# Reading a minibinder interface on a hydrogenase maturation protease

The starting design is a 94-residue, four-helix minibinder, lying across loops and neighbouring helices of a hydrogenase maturation protease from the Terrabacteria group.

Target: MATADKKILVLGVGNILLKDEGVGVHSLKELESYNLPSNVRLHDGWVAGIDLLEVIQEADKLIVIDAVDAQAEPGAIFRFAPHQVETMVKGHKTSLHQIDLFETLKIAKFLDKCPETVIIGIQPKLIDWGLELTPEIRAVLPRVAEIVCQEIEMS

Starting binder: DKKEKLRNFLSEQLDNPDFELSDEDQEEFFSAMFSAFPEEERKEAVEVLKKYKERYLEALKKLKFSSEKIKKFFKKLAEFYEKAIEFFEEELSQ

A model of the two together, with the target as the first chain:
């Protein structure tokens, strides 16, 4: 009997037209094969973060899956707080969806409706026109899904 | 490089929504973009472009609290995707 369960939103973001930049969205497909608890929603956040404000406000916890250039080996997986990614983004040319996501989180915080947020970042190998992940990044999707499931289990 | 120019164009739209590329630069970018997709992916890429355009247009309807800068940015992105769709569909019709 489930009462007062946290509402958990798993948000995959990125541009699937740009190979590994779409890894967050592709990770959602991997997660669909898992038996996730009923309090978990998977959402394709695509490339427009500000459009997500309503969905984000409904959640108690937000898990974002995104390509993040942490200057690591391709396929490396990191667990970040939003400020850690924001700091890295300000030092580089940024992808548009990351800028929009942080602006959306700022608005949610201003409205006192910002959920607890963690970012699961994957180091991309190649950002270039194409619909398929590189083989290296595709190979880590099961591990990404495991880490997300572990995050869901942690309250 | 054409890929870097496109990335810079999209990135700069948020900082300066009045920035515009010439028609020649846009066509050059769409041609490079089209050619960069493997031939077997191009029809699916059109469907993704249409999906993204539609999502930006729907987002514009929801931007009640956003500044004119953000609205102009989303309008420009929707226009960018519309032009890309037109380019791809013309190339695929040949």
């Amino acid at each position: 009997m489930a009462t007062a369960d946290k509402k958990i939103l798993v948000l995959g973001v990125g541009n699937i037209l740009l190979k590994d930049e779409g890894v967050g969205v592709h990770s959602l497909k991997e997660l669909e094969s898992y038996n996730l608890p009923s309090n978990v929603r998977l959402h394709d956040g695509w490339v427009a973060g500000i459009d997500l404000l309503e969905v984000i406000q409904e959640a108690d916890k937000l898990i974002v899956i995104d390509a993040v250039d942490a200057q690591a080996e391709p396929g490396a997986i990191f667990r970040f707080a939003p400020h850690q990614v924001e700091t890295m983004v300000k030092g580089h040319k940024t992808s548009l969806h990351q800028i929009d996501l942080f602006e959306t989180l700022k608005i949610a915080k201003f409205l006192d409706k910002c959920p607890e947020t963690v970012i699961i970042g994957i180091q991309p190998k190649l950002i270039d026109w194409g619909l398929e992940l590189t083989p290296e990044i595709r190979a880590v999707l099961p591990r990404v899904a495991e880490i997300v499931c572990q995050e869901i289990e942690m309250s | 490089d054409k890929k870097e120019k496109l990335r810079n164009f999209l990135s700069e739209q948020l900082d300066n929504p009045d920035f515009e590329l010439s028609d020649e630069d846009q066509e050059e970018f769409f041609s490079a973009m089209f050619s960069a997709f493997p031939e077997e992916e191009r029809k699916e890429a059109v469907e993704v472009l249409k999906k993204y355009k539609e999502r930006y247009l729907e987002a514009l309807k929801k931007l009640k609290f956003s500044s004119e800068k953000i609205k102009k940015f989303f309008k420009k992105l929707a226009e960018f995707y519309e032009k890309a769709i037109e380019f791809f569909e013309e190339e695929l019709s040949q």

Binder helices 1 and 2 meet target W129. Helix 3 runs from target L131 past L17 and W46 to D51, while helix 4 touches target I50 and L96. All structures and binding effects here come from computation and may be mistaken.

## M33W and F37S

Binder M33, in helix 2, rests on target W129, and F37, in the following loop, contacts target L17, W129, G130 and L131. Making them tryptophan and serine is predicted to be severely damaging. No reliable pose emerges. Serine probably leaves a hydrophobic gap and tryptophan may crowd its neighbours, but the effects cannot be separated.

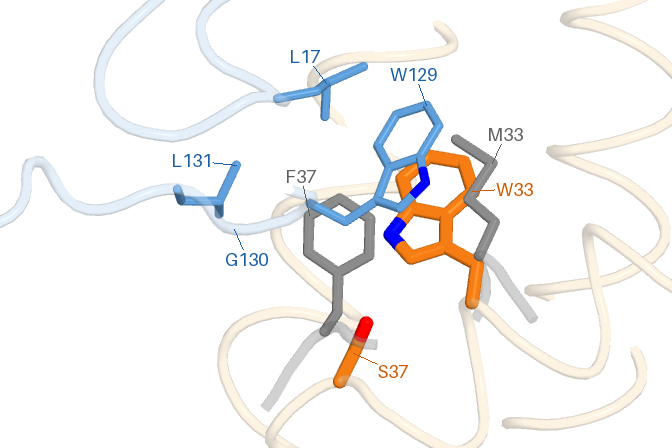
F37S and M33W overlaid on the earlier pose near target L17, W129 and L131, with old side chains gray, new ones orange and target residues blue. Dashes in these pictures mark polar contacts in a single prediction; a bond that most other predictions lack is treated as absent in the text.

## R7M and A32Y

R7, in binder helix 1, hydrogen-bonds to the target's I127 backbone, while A32 in helix 2 has no steady partner. With methionine and tyrosine here, computed binding goes up, and this becomes the best design so far. M7 only grazes target L18, but Y32 lies against target W129 and hydrogen-bonds to D128. Tyrosine's ring and hydroxyl plausibly explain the gain, though neither swap is tested alone.

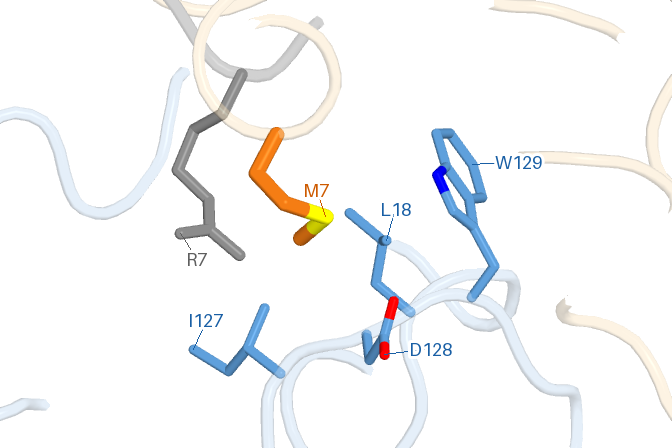
R7M near target L18, I127, D128 and W129.

## L14R, D15T, A36Q and V48T

In helix 1, binder L14 brushes target I99 and D15 brushes target K93. A36 in helix 2 sits against target W129, and V48 in helix 3 against target I16 and L17. The variant ranks lower. R14 and T15 engage little, while Q36 and T48 keep the old partners, perhaps at the cost of placing polar groups against hydrophobic surfaces.

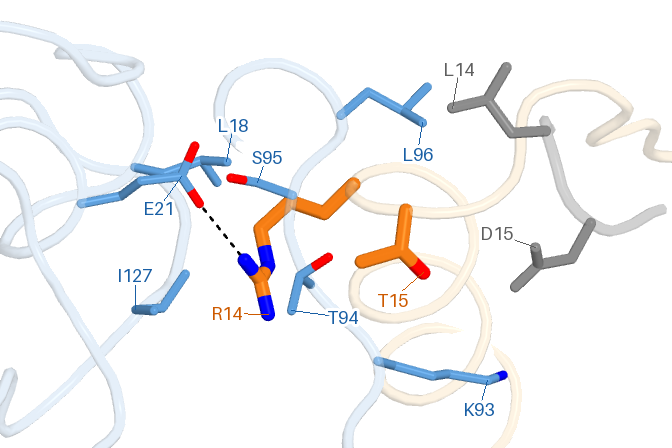
L14R and D15T near target L18, E21, K93 and L96, with the old binder overlaid on the new pose.

## Y32H and F37L

These swaps shrink binder Y32, which holds target D128 and W129, and F37, which spans target L17 and W129 through L131. Predicted affinity is far lower. H32 loses the hydrogen bond, and L37 reaches only target W129 and G130. Hydrophobicity alone may be insufficient without the reach of the larger rings.

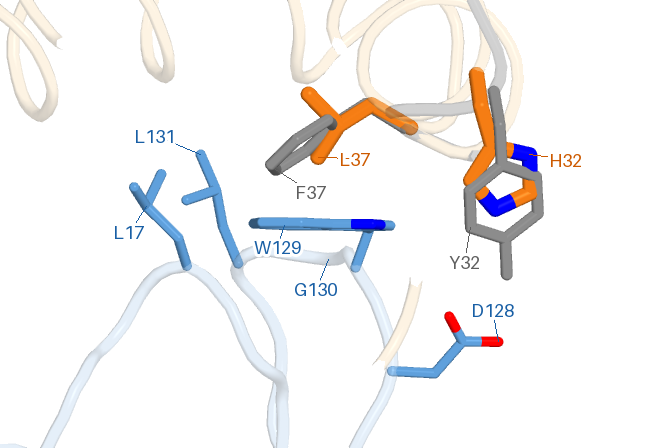
F37L and Y32H near target L17, D128, W129 and L131.

## E41F, E44D, V48A and Y81W

Along binder helix 3, E41 and E44 contact target L131, with E41 also hydrogen-bonding to its backbone and lying near negatively charged target E132. V48 covers target I16 and L17, and Y81 in helix 4 grazes target N15 and L17. This variant ranks far lower and has no dependable pose. Shortening residues 44 and 48 could remove packing, while the larger rings could clash.

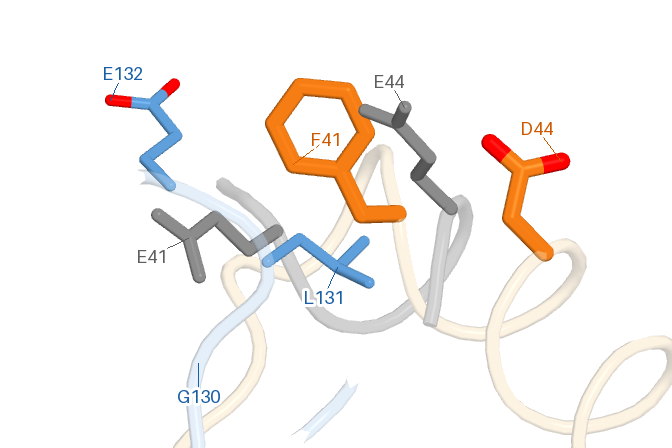
E41F and E44D near target G130, L131 and E132.

## R55I and Y56L

Binder R55, in helix 3, forms a salt bridge with target D44 and leans on W46. Its neighbour Y56 covers target W46, V47 and A48. Computed binding goes down with the two aliphatic replacements. Neither keeps a steady contact, suggesting that they are too short for this loop.

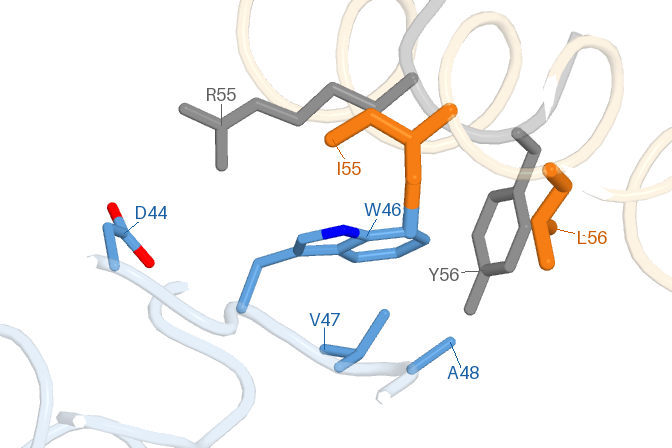
Y56L and R55I near target D44, W46, V47 and A48.

## L6V, E12A, R55Q and K62R

In binder helix 1, L6 contacts target W129 and E12 skims target K93. In helix 3, R55 bridges to target D44 and K62 skims target D51. The set is predicted to be tolerated, with no clear gain, and is not kept. V6 retains its partner, A12 has none, and R62 makes only glancing contacts. Q55 rests on target W46 and I50, so the D44 salt bridge appears dispensable.

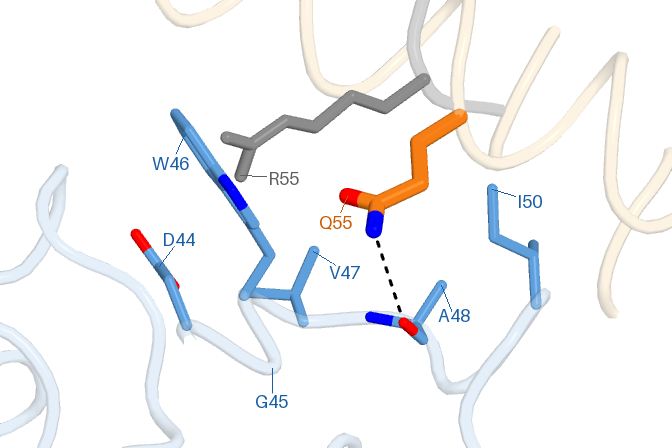
R55Q near target D44, W46 and I50.

## D15T, E41H, V48I and F74Y

Binder D15 lightly touches target K93, E41 holds target L131 near E132, and V48 covers target I16 and L17. F74, in helix 4, rests on target I50. Together the swaps are predicted to be advantageous, giving a new best design so far.

Y74 keeps its packing and adds a hydrogen bond to target D100, while I48 extends to target L131. H41 gives up the backbone hydrogen bond but contacts target L131 and E132 without a repelling negative charge. T15 just grazes target T94 through L96. Better filling and polar matching may both contribute.

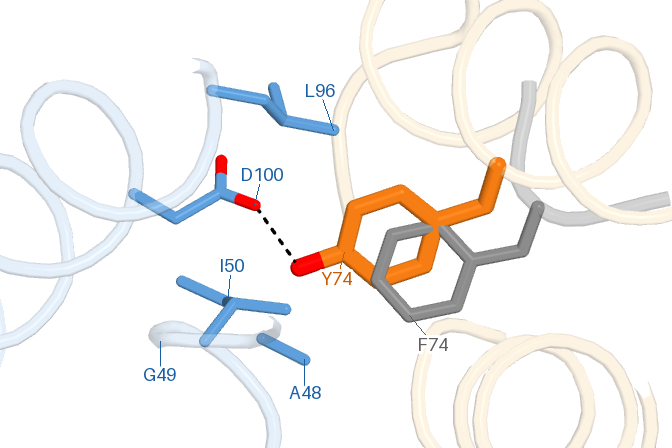
F74Y near target A48, I50, L96 and D100.

## R55K, Y56N, A59L and F80Y

In binder helix 3, R55 now rests on target W46, and A59 on target D51. Y56 contacts target W46, V47 and L96 and hydrogen-bonds to the V47 backbone. F80 in helix 4 brushes target W129. Predicted affinity is lower for this variant. K55 keeps its partner and L59 adds target I50, but Y80 loses touch and N56 hardly reaches target W46. Losing the ring at 56 is again a likely cost, though never an isolated one.

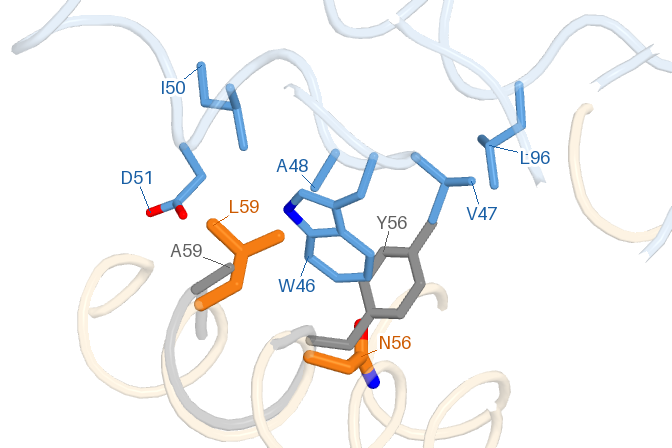
Y56N and A59L near target W46, V47, I50 and D51.

## M33N and Y52F

Binder M33 lies on target W129. Y52, in helix 3, fits against target N15, L17, W46 and V47 and hydrogen-bonds to the I16 backbone. The pair is predicted to be highly damaging. F52 preserves the packing but lacks the hydroxyl for that bond. N33 hydrogen-bonds to target W129, yet binder F29 loses contact with that ring and Y32 loses its bond to target D128. Either disruption could matter.

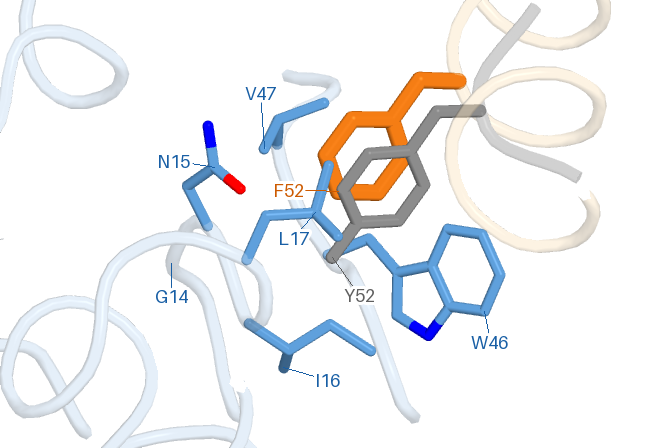
Y52F near target N15, I16, L17, W46 and V47.

## I70V

Binder I70, in helix 4, has no steady target contact. Trimming it to valine leaves computed binding about level, and the swap is set aside. V70 also lacks a partner, which probably explains the indifference.

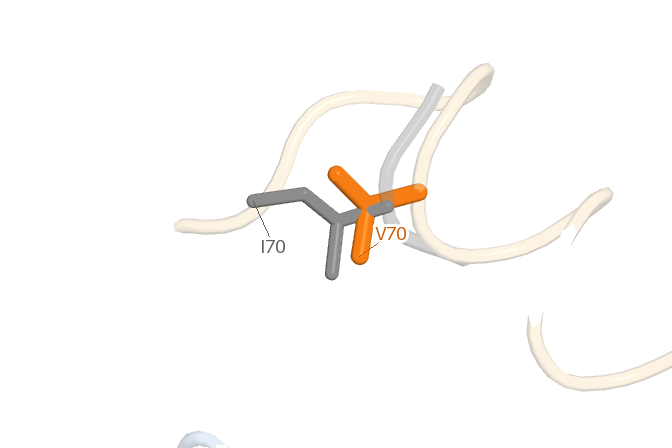
I70V, with no target residue close enough to draw.

## D18N

Binder D18 sits in a loop with no regular target partner. With asparagine the design ranks about the same, so aspartate stays. N18 is equally unengaged, suggesting that this charge matters little to the interface.

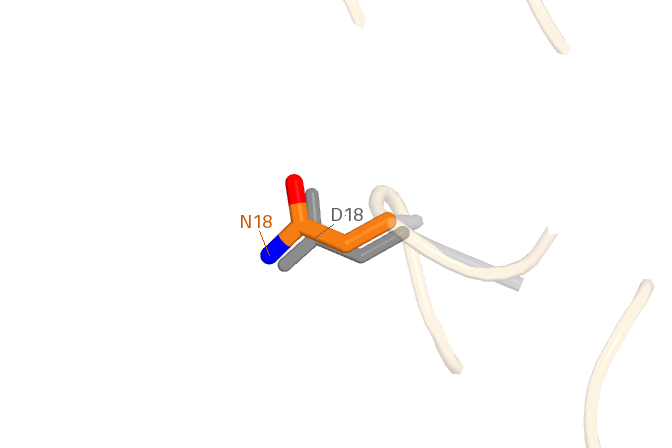
D18N, with no target residue near enough to show.

## L14R

Binder L14 now only skims target L18 and L96. With arginine as the sole swap, predicted affinity is higher, making this the best design so far. R14 lies along target L18 and I127 and forms a salt bridge with E21. Its long stem and charged tip seem suited to this mixed surface. The earlier variant containing R14 lacked that bridge and differed at several other positions.

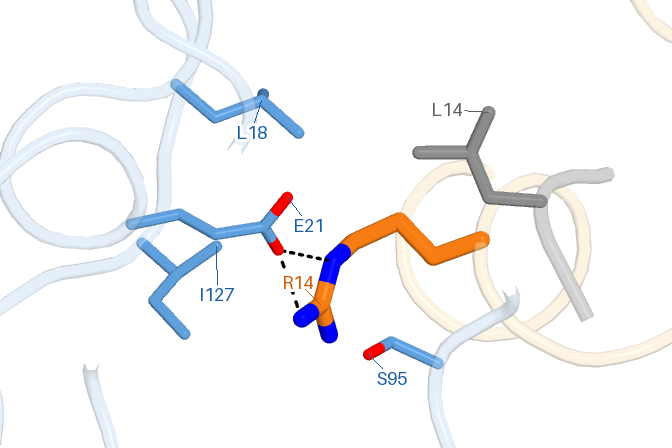
L14R near target L18, E21, S95 and I127.

## K3E and A36Q

Binder K3, in helix 1, grazes target D128, and A36 sits against target W129. Computed binding goes down with glutamate and glutamine, and the pose shifts. Q36 still meets the ring, but E3 puts a negative charge near target D128, and binder M7 and L10 lose contacts in that region. Repulsion may contribute.

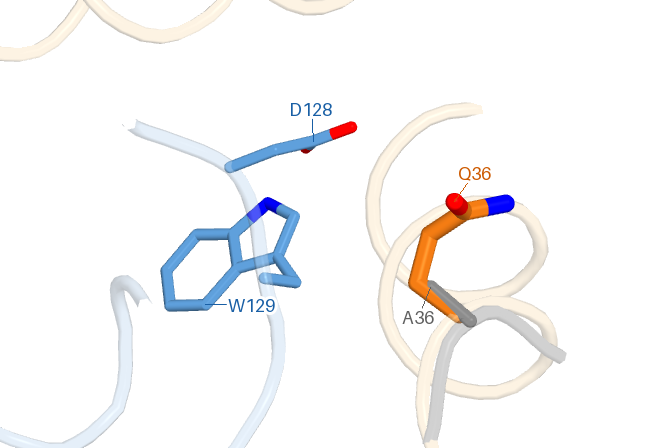
A36Q near target D128 and W129.

## A36Q

Here only binder A36, against target W129, is replaced. The variant ranks lower, so glutamine carries a predicted cost of its own. Q36 keeps the contact, while binder T15 loses target T94 and Y74 loses target L96. The bulkier polar side chain may disturb the seating, although the local contacts offer no clear explanation.

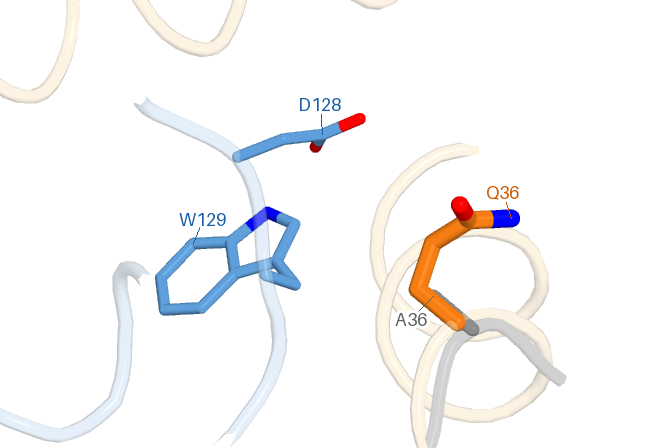
A36Q beside target D128 and W129.

## Q13F

Binder Q13, in helix 1, makes a glancing contact with target W129. Phenylalanine is predicted to be tolerated, without a clear benefit, and is not adopted. F13 settles on the ring, but binder I70 and Y74 lose contacts with target I99 and L96, possibly cancelling any gain.

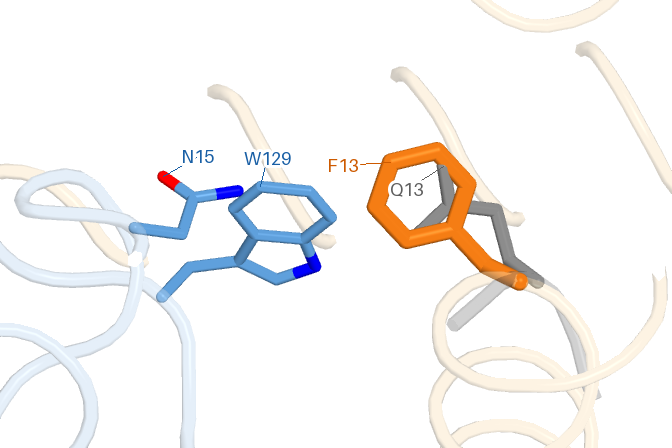
Q13F near target N15 and W129.

## L63Y

Binder L63, in the loop after helix 3, rests on target I50. Tyrosine leaves predicted affinity essentially unchanged, and leucine is retained. Y63 meets the same partner, and its hydroxyl apparently adds nothing.

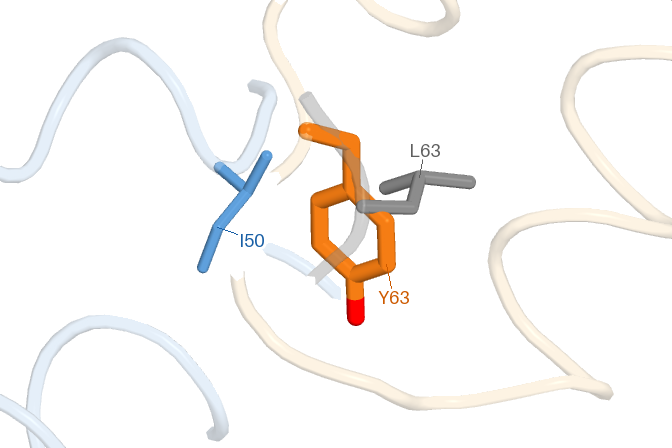
L63Y near target I50.

## The final design

The best design overall carries R7M, L14R, D15T, A32Y, E41H, V48I and F74Y. It ranks far higher than the start, and its interface is predicted with confidence.

Final binder: DKKEKLMNFLSEQRTNPDFELSDEDQEEFFSYMFSAFPEEHRKEAVEILKKYKERYLEALKKLKFSSEKIKKFYKKLAEFYEKAIEFFEEELSQ

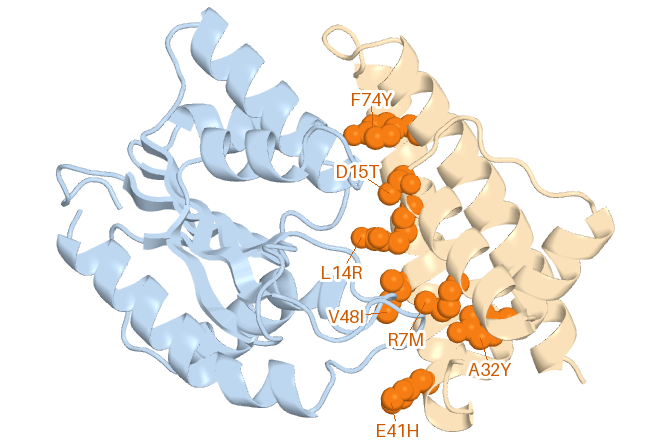
The final complex, with the target pale blue, the binder pale orange and side chains that differ from the start as orange spheres.

## What this target wants

The predictions favor close hydrophobic cover of target I16, L17, W129 and L131, supplied by binder M33, F37 and I48, with a small alanine at 36. They also favor tyrosines that combine packing with polar contacts: binder Y32 at target D128 and W129, Y52 at the I16 backbone, and Y74 at D100. Binder Y56 provides a broad ring against target V47 and A48. These preferences are inferred mostly from grouped swaps.

Single swaps give the clearest evidence, favoring arginine at binder 14 to reach target E21 and disfavoring glutamine at 36. The predictions also argue against shrinking the rings at binder 32, 37 and 56, removing the hydroxyl at 52, or placing an acid near target D128. Binder positions 13, 18, 63 and 70 tolerate the replacements tried, with no predicted gain.